# Substitutions in a minibinder against beta-hydroxyacyl-ACP dehydratase

The target is beta-hydroxyacyl-ACP dehydratase from Nitrospirota.

Target sequence: METEFICYNRKGLEAILPHRGAALRKIDGALYNSIAPRTMVGVKEIGIDDPDLEGHFPGAPTYPGYAQDEFACLIAAALIPNIDKNLKYEPHVVQKNVRYKKNVVPGDTLTAEVRLLGRKGRFYIFSAEIKNQRSEIVAEYEKIVGAV

Starting binder: MKIKTNKENLSEETLKELKKKFKEYKEKSKNGITLYFVDTPKPNKYAVFVFSDDGKAFAVIRDGDDLAALKV

Co-folded model of the target and the binder:
């Protein structure tokens, strides 16, 4: 029995997401594993020149929570085309429940693992975890809800 | 298993597998998407490469609940 991996860079993500340009800069790449069909993993290196670090904060750069949130939400959006090929509209986020557990700094490389928990009508419900290169949880999303 | 920074705690077998897959992955990428198959499926234990558009590459390594991306 074989396991299939689908790996995307930003150009590849344009085939499954409507986002372009600056919106996709929050992702360096993504991974879908067919044996775990309700999950998706995003990858992002936090470079010293990342626009989301600008002014946040002088002398102590930290990657802000809102950028972490968008990273996770983009991966959730990328997961849906792999499990629901008939969706006509991209879901938009209507609810997030997050805890930030560790600072994220330049040089960190993040994974966002997003899991589809279920679907109820027009709502998609996910959980997510963002981890650093040491596999430490930096942000934990009990719930991300997208609506179509 | 704890995944520590970079290659210090990677097994020699994992490193060898990553180097072989790095070549294969580069040759098989098309339009920013790469498909490949693992002959011996281990759903919670794997290492695969993800390339970004700007020349960066990451080894995504999973061992149970431990998951990390390491820049190559």
């Amino acid at each position: 029995m074989e396991t299939e991996f689908i790996c995307y860079n930003r150009k590849g993500l344009e085939a499954i997401l409507p986002h372009r340009g600056a919106a996709l800069r929050k992702i360096d790449g993504a991974l879908y594993n067919s044996i775990a069909p309700r999950t998706m993993v995003g990858v992002k290196e936090i470079g010293i020149d990342d626009p989301d670090l600008e002014g946040h904060f002088p002398g102590a750069p930290t990657y802000p929570g809102y950028a972490q949130d968008e990273f996770a939400c983009l991966i959730a959006a990328a997961l849906i085309p792999n499990i629901d090929k008939n969706l006509k509209y991209e879901p938009h986020v209507v609810q997030k429940n997050v805890r930030y557990k560790k600072n994220v700094v330049p040089g960190d490389t993040l994974t966002a693992e997003v899991r589809l928990l279920g679907r109820k009508g027009r709502f998609y419900i996910f959980s997510a975890e963002i981890k650093n290169q040491r596999s430490e949880i930096v942000a934990e999303y009990e719930k991300i809800v997208g609506a179509v | 298993m704890k995944i520590k920074t970079n290659k210090e705690n990677l097994s020699e077998e994992t490193l060898k597998e990553l180097k072989k897959k790095f070549k294969e992955y580069k040759e098989k990428s098309k339009n920013g998407i790469t498909l490949y198959f693992v002959d011996t499926p281990k759903p919670n234990k794997y290492a695969v490469f993800v390339f970004s558009d700007d020349g960066k590459a990451f080894a995504v390594i999973r061992d149970g609940d431990d998951l990390a991306a390491l820049k190559v």

All structures and outcomes here are computed, not measured.

## Round 1: K71N

Binder K71 forms a salt bridge with target E45. Does K71N retain less predicted affinity than the starting design, our first reference?

Yes, far less. No reliable pose emerges, possibly because neutral asparagine cannot replace the charge pairing.

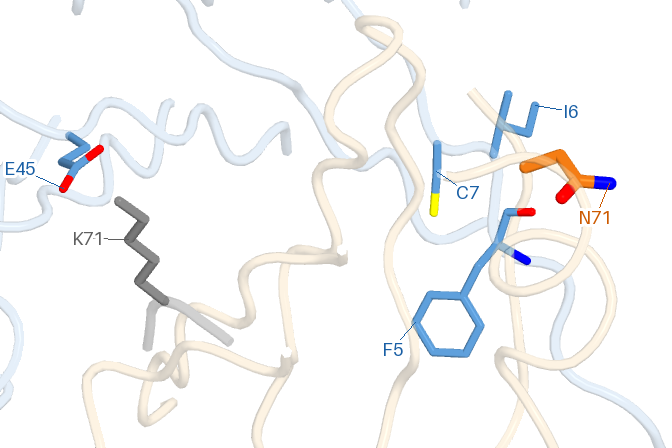
K71N overlaid on the earlier pose near target E45, with the old side chain gray, the new one orange and target residues blue. Each close-up shows one of several predicted models, with close polar atoms joined by dashes; the text goes by what most predictions agree on, which may be fewer bonds.

## Round 2: F37W/R62L/L67D

Binder F37 has no steady contact, R62 pairs with target E113, and L67 rests against target V41, T111 and E113. Is predicted binding up, down or flat after F37W/R62L/L67D?

Far down, with no dependable pose. Losing a salt bridge and placing aspartate near E113 could both contribute.

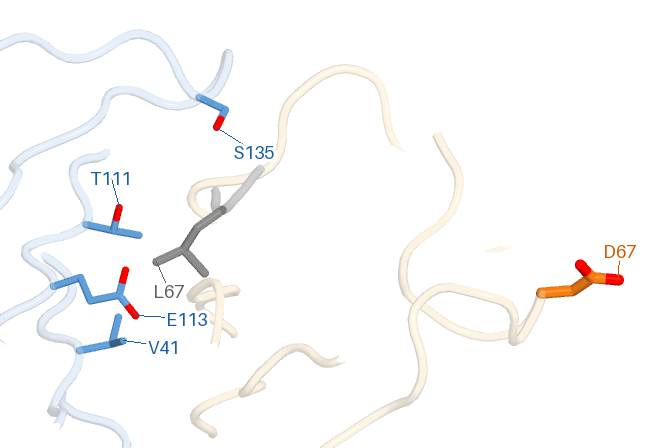
L67D overlaid on the earlier pose beside target V41, T111, E113 and S135.

## Round 3: A69V

Binder A69 sits against target V43. Does A69V give better predicted affinity?

No, poorer. Valine meets target T109 and T111, the binder shifts, and its backbone hydrogen bond to target K131 disappears. Space here seems limited.

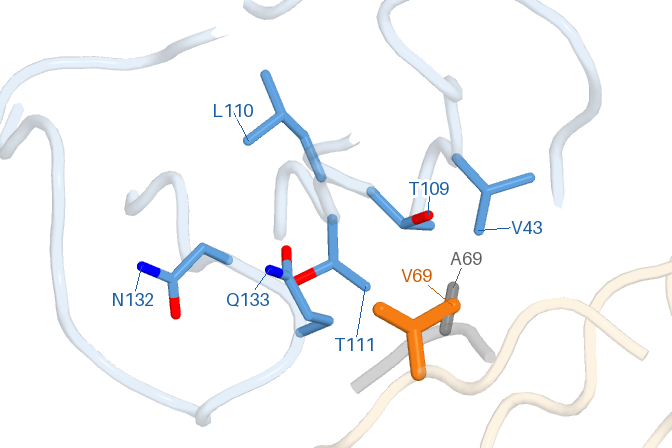
A69V with target V43, T109 and T111.

## Round 4: L35K

Binder L35, in strand 2, only grazes target F5. Is predicted binding impaired by L35K?

Not at all; it is enhanced, and this becomes the reference. Lysine lies against target I6, while binder D39 and T40 gain hydrogen bonds to the target's M1 backbone. A polar residue here may help the strand settle.

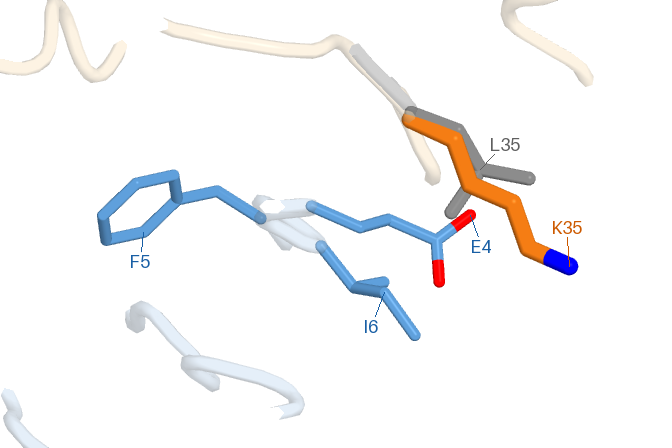
L35K with target E4, F5 and I6.

## Round 5: F37K

Binder F37 now contacts target E2 and E4. Does F37K make a better, worse or equivalent binder?

A better one, as predicted, and F37K joins L35K in the reference. Lysine keeps contact with E2. Its positive charge plausibly suits this acidic patch, although no salt bridge appears.

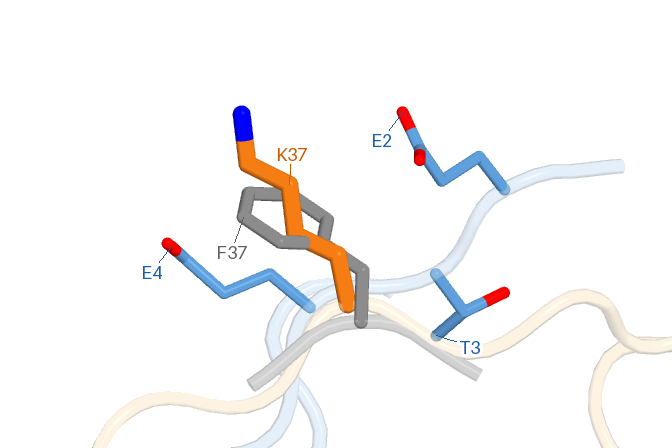
F37K with target E2, T3 and E4.

## Round 6: Y46L/F51A/F58H

Binder Y46 touches target F5, F51 skims target Y8, N9 and D28, and F58 covers target D28, V43, E45 and T109. How does Y46L/F51A/F58H compare with the reference?

It is predicted to underperform. L46 and A51 keep similar contacts, while H58 hydrogen-bonds to E45 but leaves D28. Reduced hydrophobic bulk may be responsible, though no substitution is isolated.

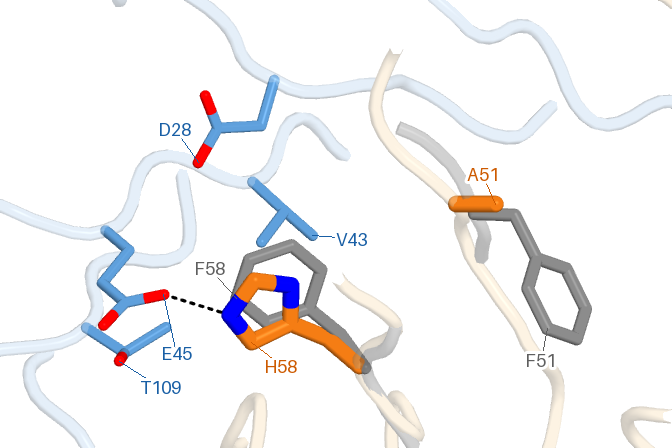
F58H and F51A with target D28, V43, E45 and T109.

## Round 7: G32L/K37Y/V48Y

Binder G32 pairs its backbone with target N9, K37 touches target E2, and V48 meets target F5 and L31. Does G32L/K37Y/V48Y retain less predicted affinity?

Yes, much less. Y48 keeps the same partners, but the pose moves and L32 and Y37 have no stable contacts. Added bulk may disturb the strand pairing.

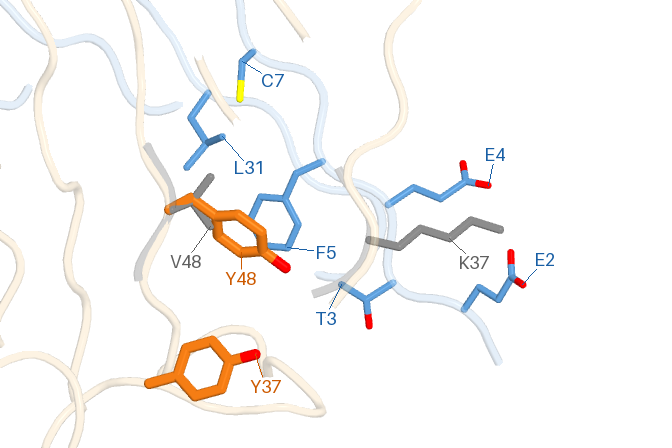
V48Y and K37Y with target E2, E4, F5 and L31.

## Round 8: F49H/S52N/D65Y

Binder F49 brushes target C7, S52 contacts target D28, and the D65 backbone bonds to target K131. Up, down or flat: where does modelled binding go with F49H/S52N/D65Y?

Sharply down. Those contacts all persist, leaving the size of the drop unexplained, although binder S29 and T40 lose interactions elsewhere.

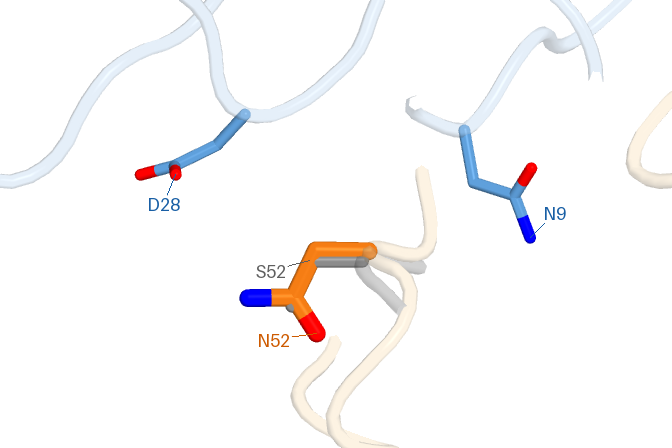
S52N with target N9 and D28.

## Round 9: I33V/Y36F/Y46W

Binder I33 touches target Y8 and G12, Y36 lies along target F5 and C7, and Y46 also meets F5. Does I33V/Y36F/Y46W give better predicted affinity?

No, about equal, so the reference stays. These conservative substitutions keep their partners. W46 also reaches target L31 as binder V48 loses it, perhaps an even trade.

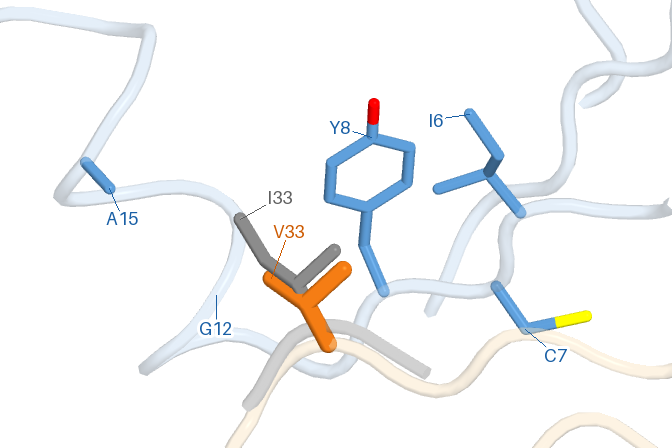
I33V with target Y8, G12 and A15.

## Round 10: K7L

Binder K7 sits in a loop without a lasting target contact. Is predicted binding impaired by K7L?

No, it is preserved. Leucine only brushes target S135, apparently too lightly to matter, and is not adopted.

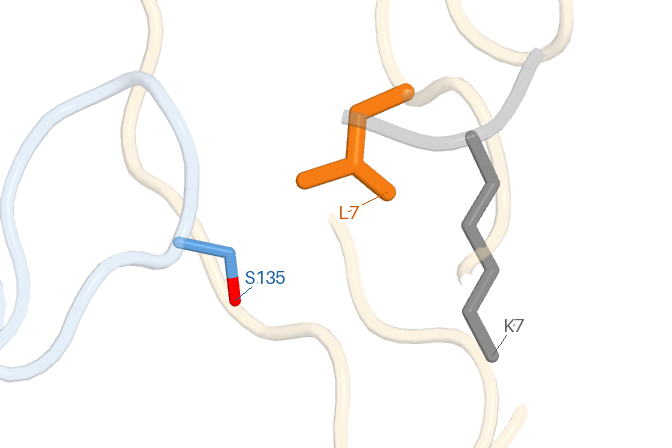
K7L near target S135, with the old binder overlaid on the new pose.

## Round 11: D65N

Binder loop residue D65 hydrogen-bonds through its backbone to target K131. Is D65N better, worse or equivalent?

Equivalent in the prediction, so D65 stays. The bond survives, presumably because it does not need the side chain's charge.

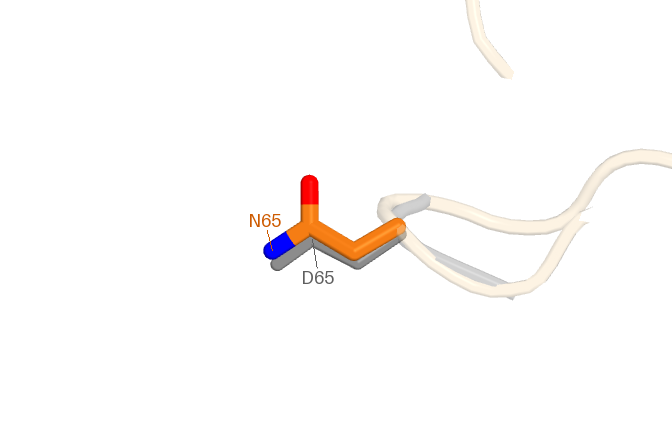
D65N, with no target residue near enough to draw.

## Round 12: K35I

Binder K35 lies against target I6. How does K35I compare with the reference?

It is expected to underperform badly, and no trustworthy pose is found. With leucine also inferior to lysine, this position seems to disfavor purely hydrophobic side chains.

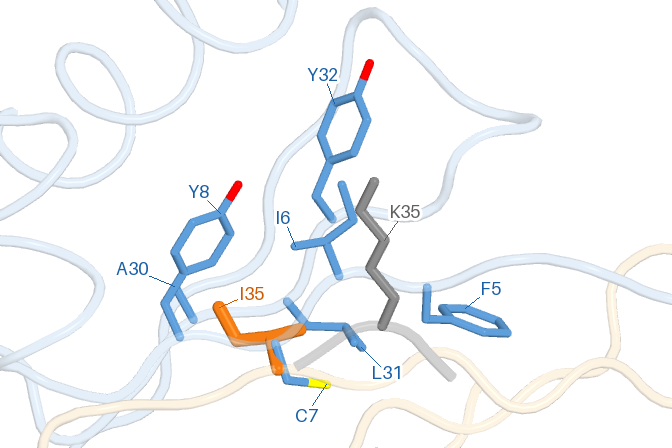
K35I overlaid on the earlier pose near target F5, I6 and C7.

## Round 13: K35N

Again the starting point is binder K35 against target I6. Does K35N retain less predicted affinity?

No, about the same, and lysine stays. Asparagine merely skims target E4, F5 and I6, suggesting that polarity matters more here than charge or close packing.

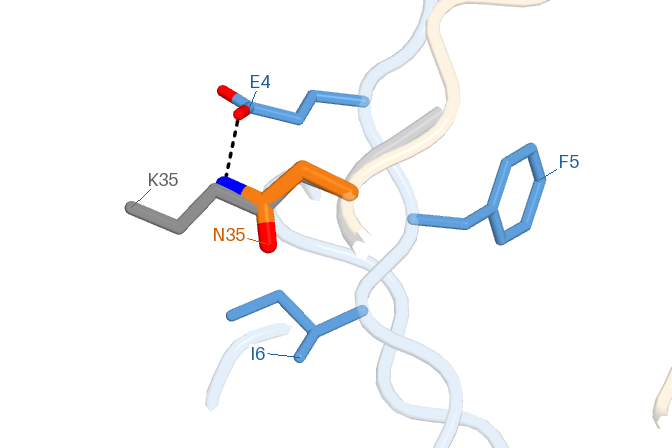
K35N with target E4, F5 and I6.

## Round 14: V38I

Binder V38 pairs its backbone with target T3 and leans on target F5. Is computed binding up, down or flat after V38I?

Flat, so valine remains. Isoleucine keeps both interactions, and its extra carbon seems to add little.

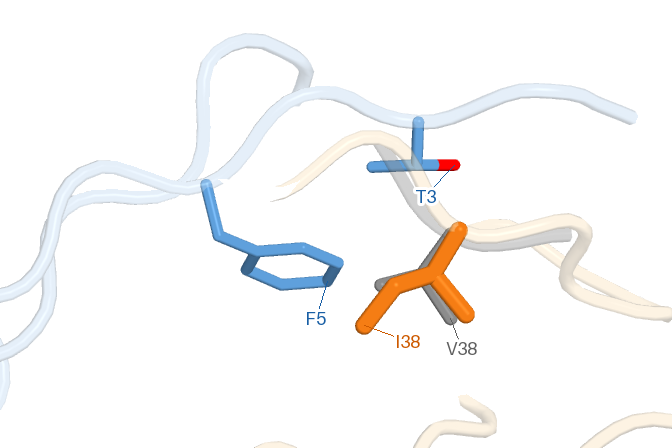
V38I with target T3 and F5.

## Round 15: E12L/K26Y/T40I

Binder helix residues E12 and K26 lack steady target contacts, while T40 hydrogen-bonds to target M1 and T3 and touches F5. Does E12L/K26Y/T40I give better predicted affinity?

Yes, and all three enter the reference. Y26 hydrogen-bonds to target N9, I40 keeps the M1 backbone pairing and rests on T3, and L12 stays off the interface. The tyrosine may anchor the helix, but the credit cannot be assigned to one substitution.

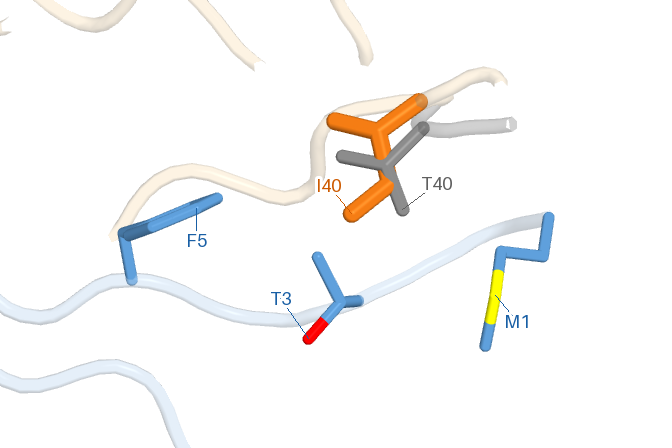
T40I with target M1, T3 and F5.

## Round 16: D53N

Binder D53 hydrogen-bonds to target N9 and the backbone of R10 and K11. Is predicted binding impaired by D53N?

No, it is preserved, and the reference is unchanged. Asparagine still touches N9 and R10 but bonds only to the R10 backbone, so the charge appears dispensable.

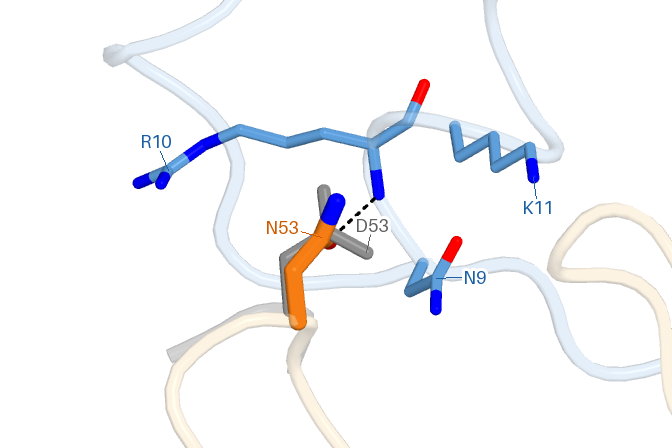
D53N with target N9, R10 and K11.

## Round 17: N31D

Binder loop residue N31 shares a backbone hydrogen bond with target G12. Does N31D make a better, worse or equivalent binder?

Worse, by prediction, so N31 stays. Aspartate loses that bond and only grazes target K11, while binder Y26 loses its bond to target N9. The new charge may rearrange the loop.

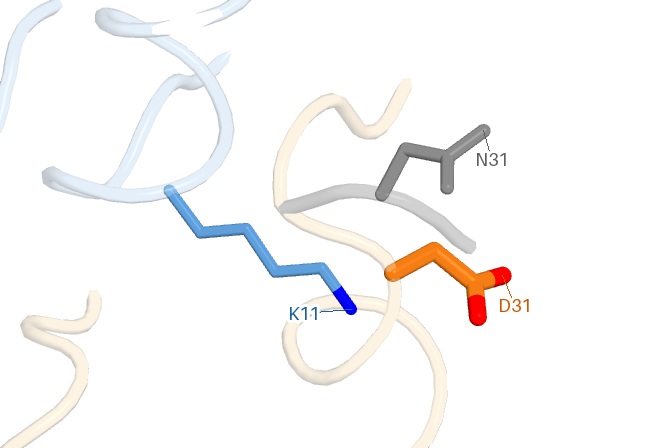
N31D with target K11.

## L35K/F37K/E12L/K26Y/T40I together

The best design carries these substitutions and is predicted to bind far better than the start, with a confidently modelled interface.

Final binder: MKIKTNKENLSLETLKELKKKFKEYYEKSKNGITKYKVDIPKPNKYAVFVFSDDGKAFAVIRDGDDLAALKV

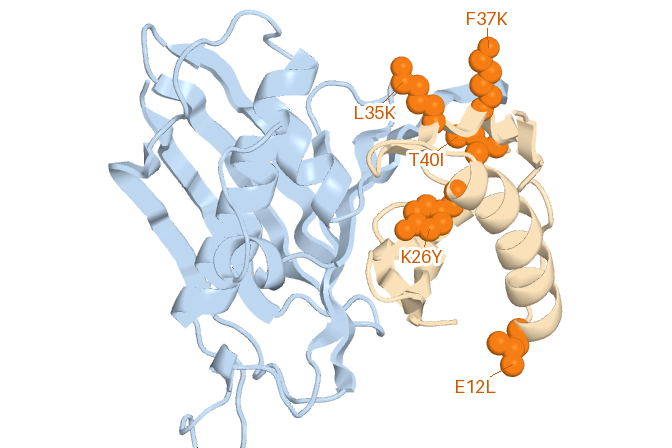
The final complex, with the target pale blue, the binder pale orange and substituted side chains as orange spheres.

What does this target want from a binder? The predictions favor backbone pairing along its N-terminal stretch, from target M1 to G12, by binder residues 31 to 40. Within that segment they prefer polar lysine or asparagine at 35, and lysine over phenylalanine at 37, facing target E2. Y26 beside target N9 may help.

The favored design also lays hydrophobic side chains across the target's sheet: binder Y46, V48, V50 and V60 around target F5 and L31, F58 and a small A69 on target V43, and L67 on target V41 and T111. Binder K56, R62 and K71 supply positive charge for target D28, E113 and E45, respectively.

Conservative changes at binder 33, 36, 38, 46, 53 and 65 look tolerable. The predictions argue against leucine or isoleucine at 35, valine at 69, aspartate at 31 and asparagine at 71. Bulk at 32 or 48 and an acid at 67 are also suspect, though tested only in combination.